# Side-chain changes in a minibinder against a STAS domain

A phenylalanine at the end of a helix was the most distinctive residue of the site chosen on this target, a STAS domain-containing protein from Oxalobacteraceae. Around it lay helical faces and loops that mixed hydrophobic with polar side chains. All structures and outcomes described here came from computational prediction, and real binding may differ.

Target sequence: MMKPVMITISGELTIYQVAETRALLQRALTDHDGSDQLMLDLAGVTECDGAGVQLLLAFSQAVAAGGTDLVLCYVAPFLADLLREFGLGSRFAECAPAVAA

Starting binder, 79 residues: MTFEEAVEYYIPLVSKGNGDKEYMEFVIEGMEENRDKIESIIENVEDEEERHIQILGVIAPIVWEYADILAEEEERRRN

In the starting design, binder L13 (helix 1) and L56 (helix 3) rested against that phenylalanine, target F86, while binder H52 hydrogen-bonded to its backbone. Further along helix 3, the binder reached target I15, Y16, V18 and R22. Each mutant was compared with the baseline, the best design up to that point. Mutations always refer to binder positions.

## The F86 patch and helix 3

The mutant L13->V/V14->L/L56->I ranked lower than the starting design. In helix 1, V13 still touched target F86, and the larger L14 settled against target G50, Q54 and F86, taking over the backbone hydrogen bond to G50 from binder K16. In helix 3, I56 kept the leucine's partners and added target L88. These added contacts did not explain the decline, and no single mutation could be blamed.

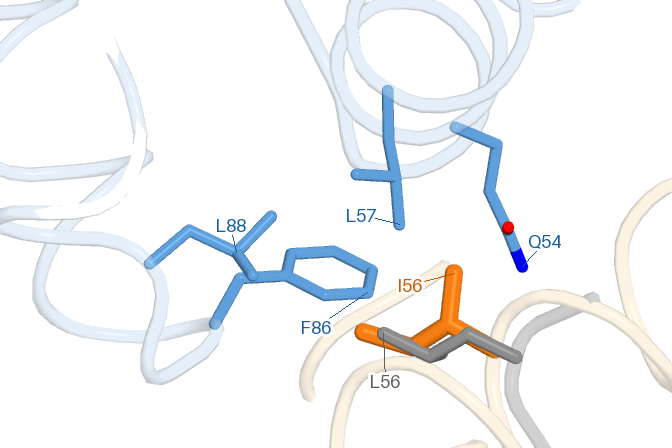
L56->I beside target Q54, L57, F86 and L88, with the old side chain in gray, the new one in orange and target residues in blue. The close-ups each come from a single predicted structure, whose polar contacts are dashed; only those that persist from model to model count as bonds in the text.

With L56->E, the ranking was essentially unchanged. Leucine had lain against target Q54, L57 and F86, whereas glutamate retained only F86. A carboxylate is usually a poor partner for such a nonpolar patch, but a new backbone hydrogen bond between binder V14 and target A51 may have compensated.

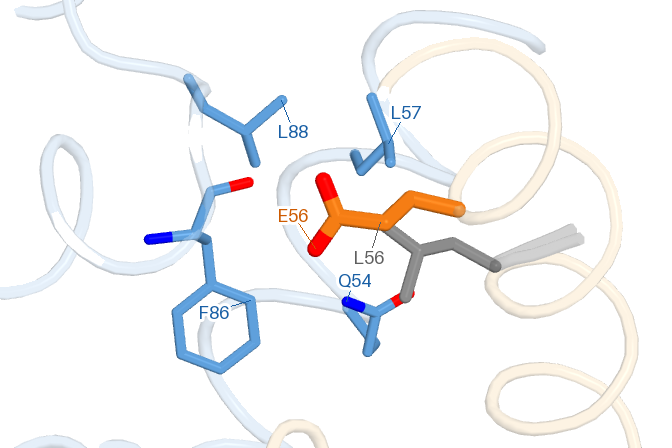
L56->E with target Q54, L57, F86 and L88.

The helix 3 mutant W64->Y/Y66->V/A71->F ranked lower. Y64 kept the tryptophan's contacts with target V18, R22 and L55 but exchanged Q54 for A58. V66 still met target I15, and F71 reached target E20, where alanine had only grazed A19. Losing the broad ring at 66 or placing a phenyl group beside a charge might have been costly, but these effects were not separated.

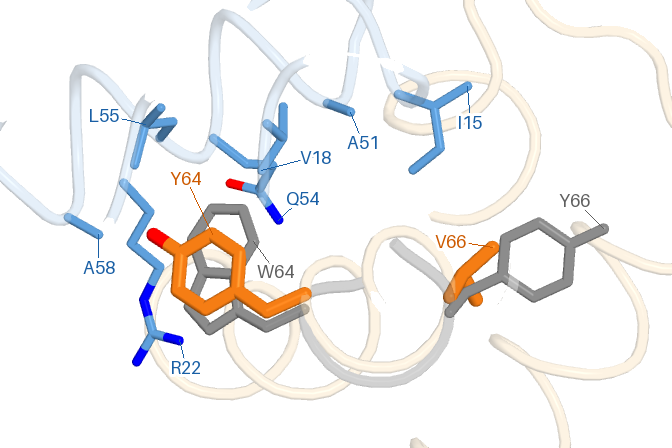
W64->Y and Y66->V among target I15, V18, R22, A51, Q54, L55 and A58.

## The binder loop and the R22 face

D20->L, in the loop after helix 1, ranked higher and became the baseline. Aspartate had brushed target Y16, and leucine only brushed I15. Elsewhere, binder N18 gained contact with target I15, the backbone bond from binder V14 to target A51 appeared, and binder W64 left target V18 and Q54. Since L56->E had produced the same shifts without benefit, they were an incomplete explanation. Removing a charge near a hydrophobic target loop may have helped.

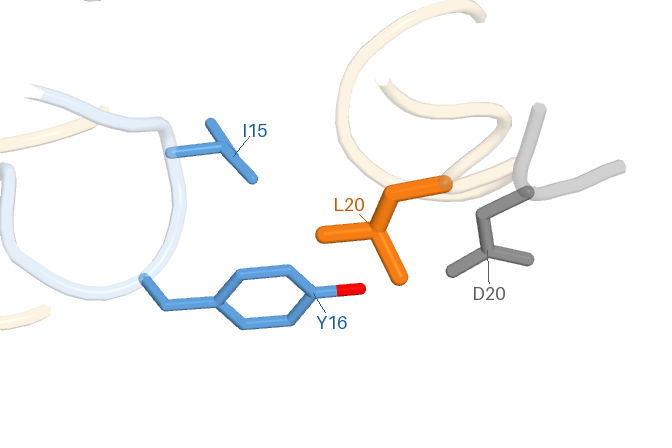
D20->L near target I15 and Y16.

On this new baseline, W64->F left the ranking about level and was not kept. The tryptophan had by now come to lie against target R22, L25, L29, A58 and F59. The smaller phenylalanine sat instead against V18, R22, Q54, L55 and A58, suggesting that this face could accommodate either ring.

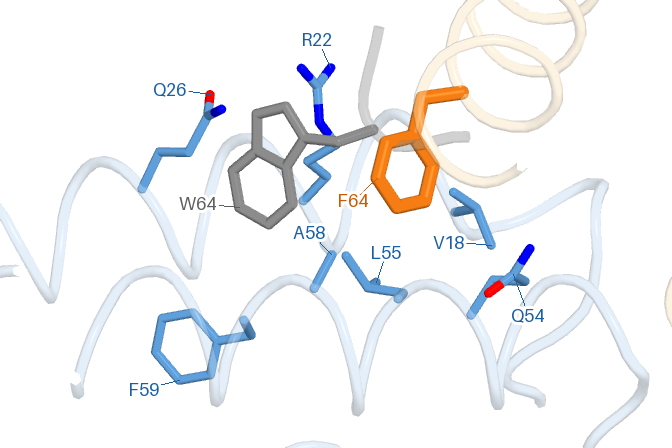
W64->F with target V18, R22, Q26, Q54, L55, A58 and F59.

The loop mutation G17->N also made little difference to the ranking. Glycine had scarcely reached target D49, whereas the asparagine and its binder neighbor N18 both lay against it. A polar amide is a reasonable partner for aspartate, but the added contact brought no evident advantage.

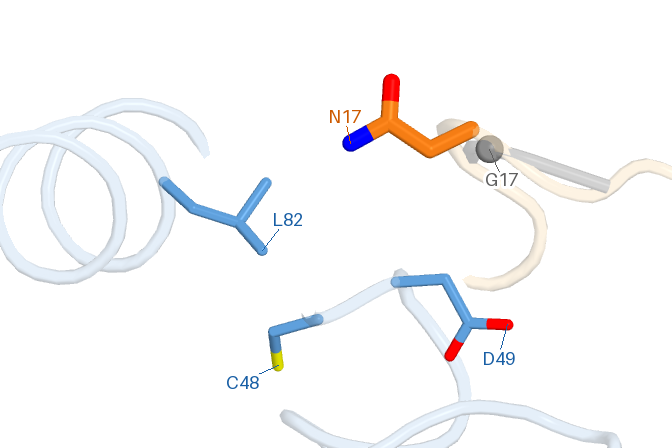
G17->N near target C48, D49 and L82.

## The E85–F86 edge and the length of helix 3

L13->N/K16->M/E74->R ranked far lower. In the baseline, binder L13 had covered target F86, and loop residue K16 had formed a salt bridge with target E85 and a backbone bond with G50. Binder E74, late in helix 3, had hardly touched target A19. The mutant could not be placed reliably on the target, so its contacts were unknown. Losing both a hydrophobic contact and a charge pair was a plausible but unproven cause.

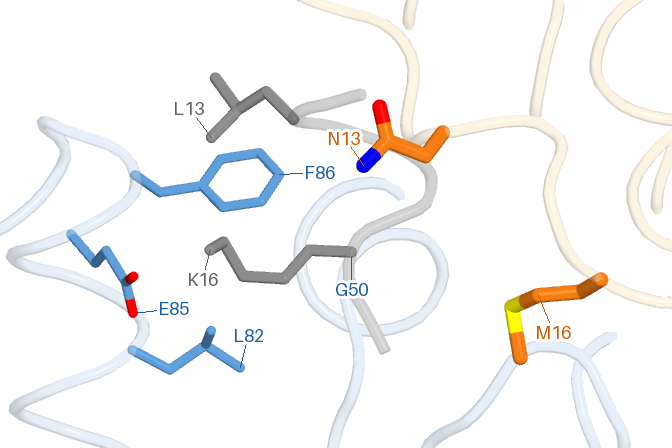
K16->M and L13->N, with the mutant laid onto the baseline's pose, beside target G50, L82, E85 and F86.

The mutant I53->L/A60->L/P61->A, all in helix 3, also ranked far lower. Binder position 53 moved from marginal contact with target L88 and R91 onto target L57. L60 met target Q54 and A58, where alanine had met L57 and A58, and A61 lost the proline's light touch on target A58 and Q61. Extra bulk at 60 or a change in helix shape without proline could have disturbed the fit, although neither was tested alone.

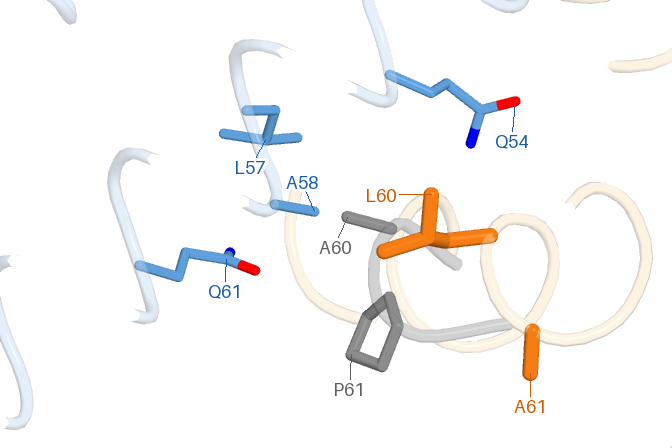
A60->L and P61->A facing target Q54, L57, A58 and Q61.

L13->R on its own lowered the ranking. Arginine gave up the leucine's packing against target F86 and hydrogen-bonded to the backbone of target E85 instead. That polar bond apparently did not replace nonpolar cover of the ring, a reading consistent with the earlier mutant containing N13.

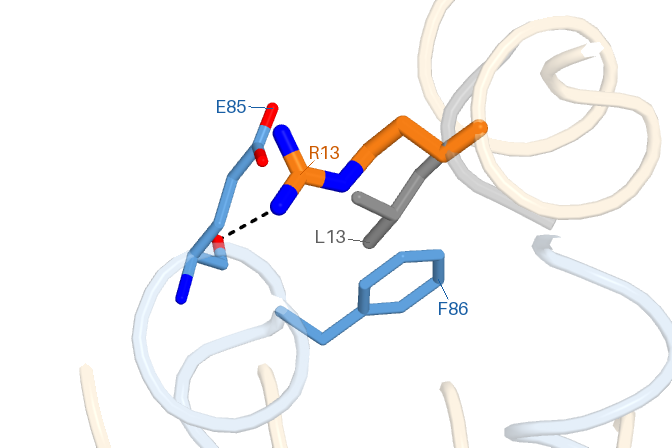
L13->R beside target E85 and F86.

L56->Y ranked about even with the baseline. Leucine here had touched target L88 and made a backbone hydrogen bond to Q54. Tyrosine spread across target Q54, L57, F86 and L88 and bonded to the F86 backbone, while binder H52 lost its own bond to that backbone. The gains and losses seemed to cancel.

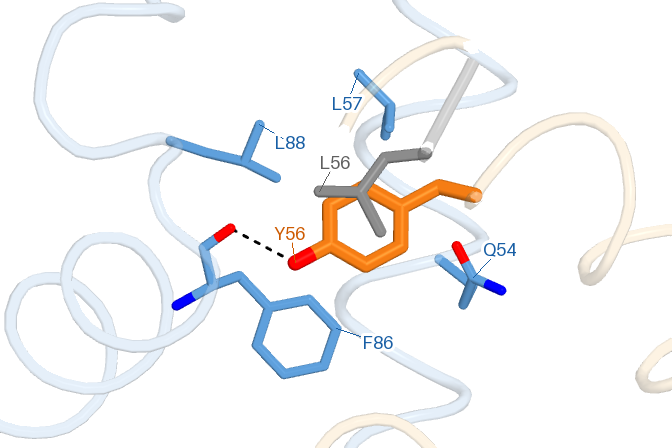
L56->Y with target Q54, L57, F86 and L88.

The ranking fell with A67->L in helix 3. Alanine had fitted against target V18 and R22, whereas leucine touched V18 and L55, and binder V14 lost its backbone bond to target A51. The larger side chain may have pushed the helix out of its close fit.

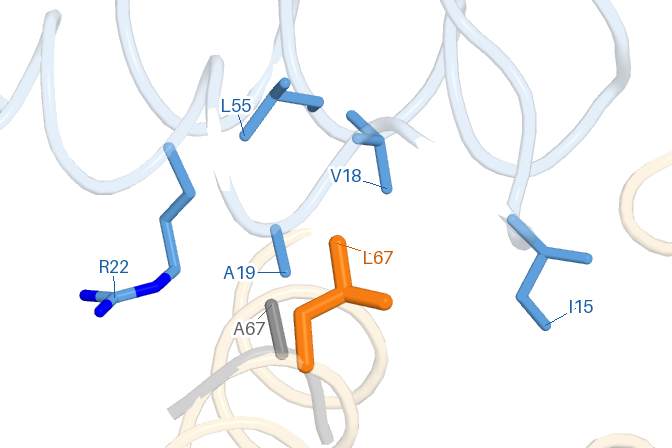
A67->L among target I15, V18, A19, R22 and L55.

K16->Q produced no clear change in rank. Glutamine lost the lysine's packing and salt bridge with target E85 but preserved the loop's backbone bond to target G50. The charge pair therefore appeared dispensable, as exposed salt bridges often are.

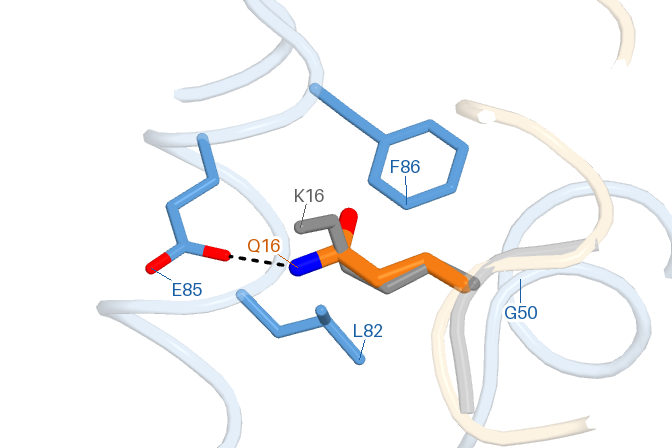
K16->Q with target G50, L82, E85 and F86.

A67->N ranked far lower. Asparagine kept the alanine's contact with target V18 but traded R22 for A19, and binder G57 lost its backbone bond to target Q61. Taken with the leucine mutant, this suggested that space at 67 was limited, and that a polar amide against valine added a further penalty.

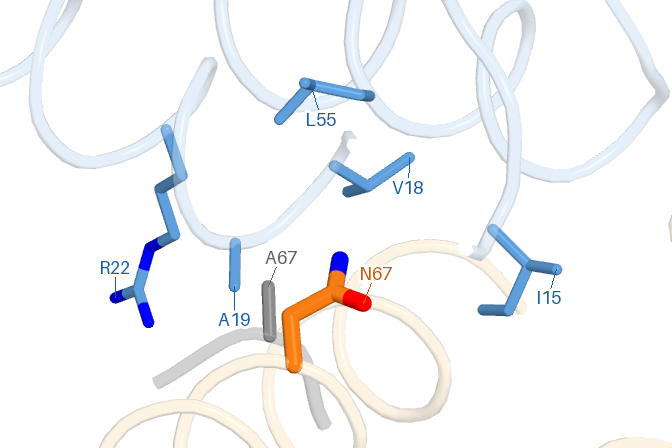
A67->N among target I15, V18, A19, R22 and L55.

## The R91, Q61 and A19 margins

The ranking held steady with I53->W. Isoleucine had only skimmed target L88 and R91, while tryptophan lay against both and against target L57. Binder E50 also formed a salt bridge with target R91. This edge evidently had room for a large ring but did not reward it.

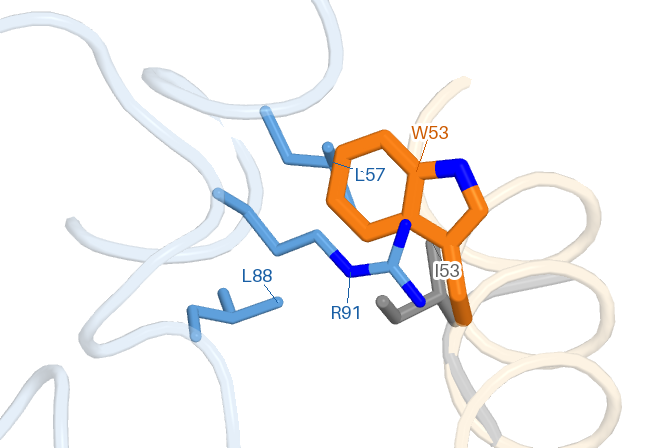
I53->W beside target L57, L88 and R91.

E32->L/G57->L/W64->F ranked higher and replaced the baseline. Binder position 32, in helix 2, made no lasting target contact before or after. In helix 3, glycine 57 had offered a backbone bond to target Q61, whereas leucine packed against target L57 and Q61. F64 again left target L25, L29 and F59 for V18, Q54 and L55, keeping R22 and A58. Because W64->F alone had been neutral, the gain probably involved the other mutations. Leucine at 57 adds nonpolar surface and favors a helix more than glycine does, but its contribution was not isolated.

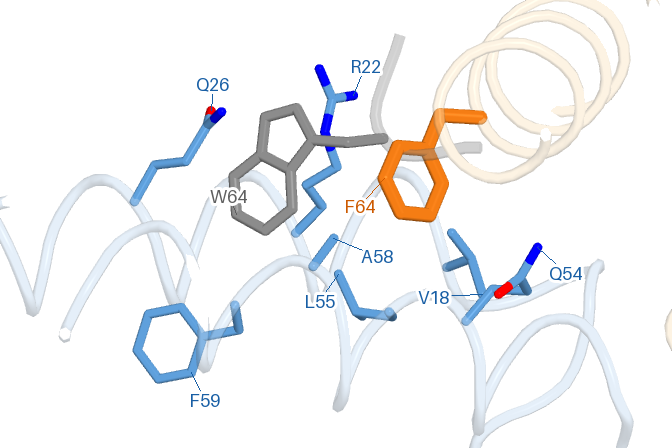
W64->F, one mutation of the three, with target V18, R22, Q26, Q54, L55, A58 and F59.

A71->L ranked about the same as this baseline and was not retained. Leucine extended the alanine's faint contact with target A19 into packing on A19 and E20. Binder F64 and A67 both lost target V18, which may have offset the addition.

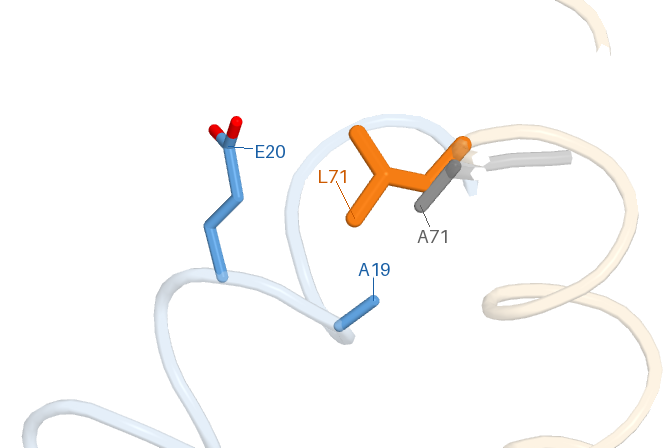
A71->L beside target A19 and E20.

## What the target asked of a binder

The best design carried D20->L/E32->L/G57->L/W64->F and ranked higher than the start, with a confidently predicted interface.

Final sequence: MTFEEAVEYYIPLVSKGNGLKEYMEFVIEGMLENRDKIESIIENVEDEEERHIQILLVIAPIVFEYADILAEEEERRRN

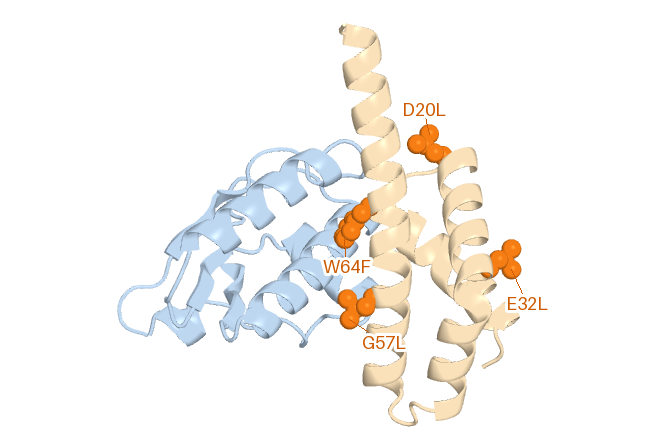
The whole final complex, with the target in pale blue, the binder in pale orange and side chains that differ from the start as orange spheres.

The predictions favored a largely nonpolar binder face held by backbone hydrogen bonds, from binder K16 to target G50, binder H52 to target F86 and binder L56 to target Q54. The clearest side-chain preferences were leucine at binder 13, over target F86, and alanine at binder 67, against target V18. Either phenylalanine or tryptophan served at 64, beside target R22. Binder Y23, Y66 and L70 covered target I15, and binder V63 met target A51, although none was varied alone.

The modelled ranking also favored leucine over aspartate at binder 20 and, only in combination, leucines at 32 and 57. Binder positions 16, 17, 53, 56 and 71 tolerated the single substitutions tried, without benefit from extra contacts. The predictions argued against arginine at 13, larger or polar side chains at 67, and changing 53, 60 and 61 together as was done here.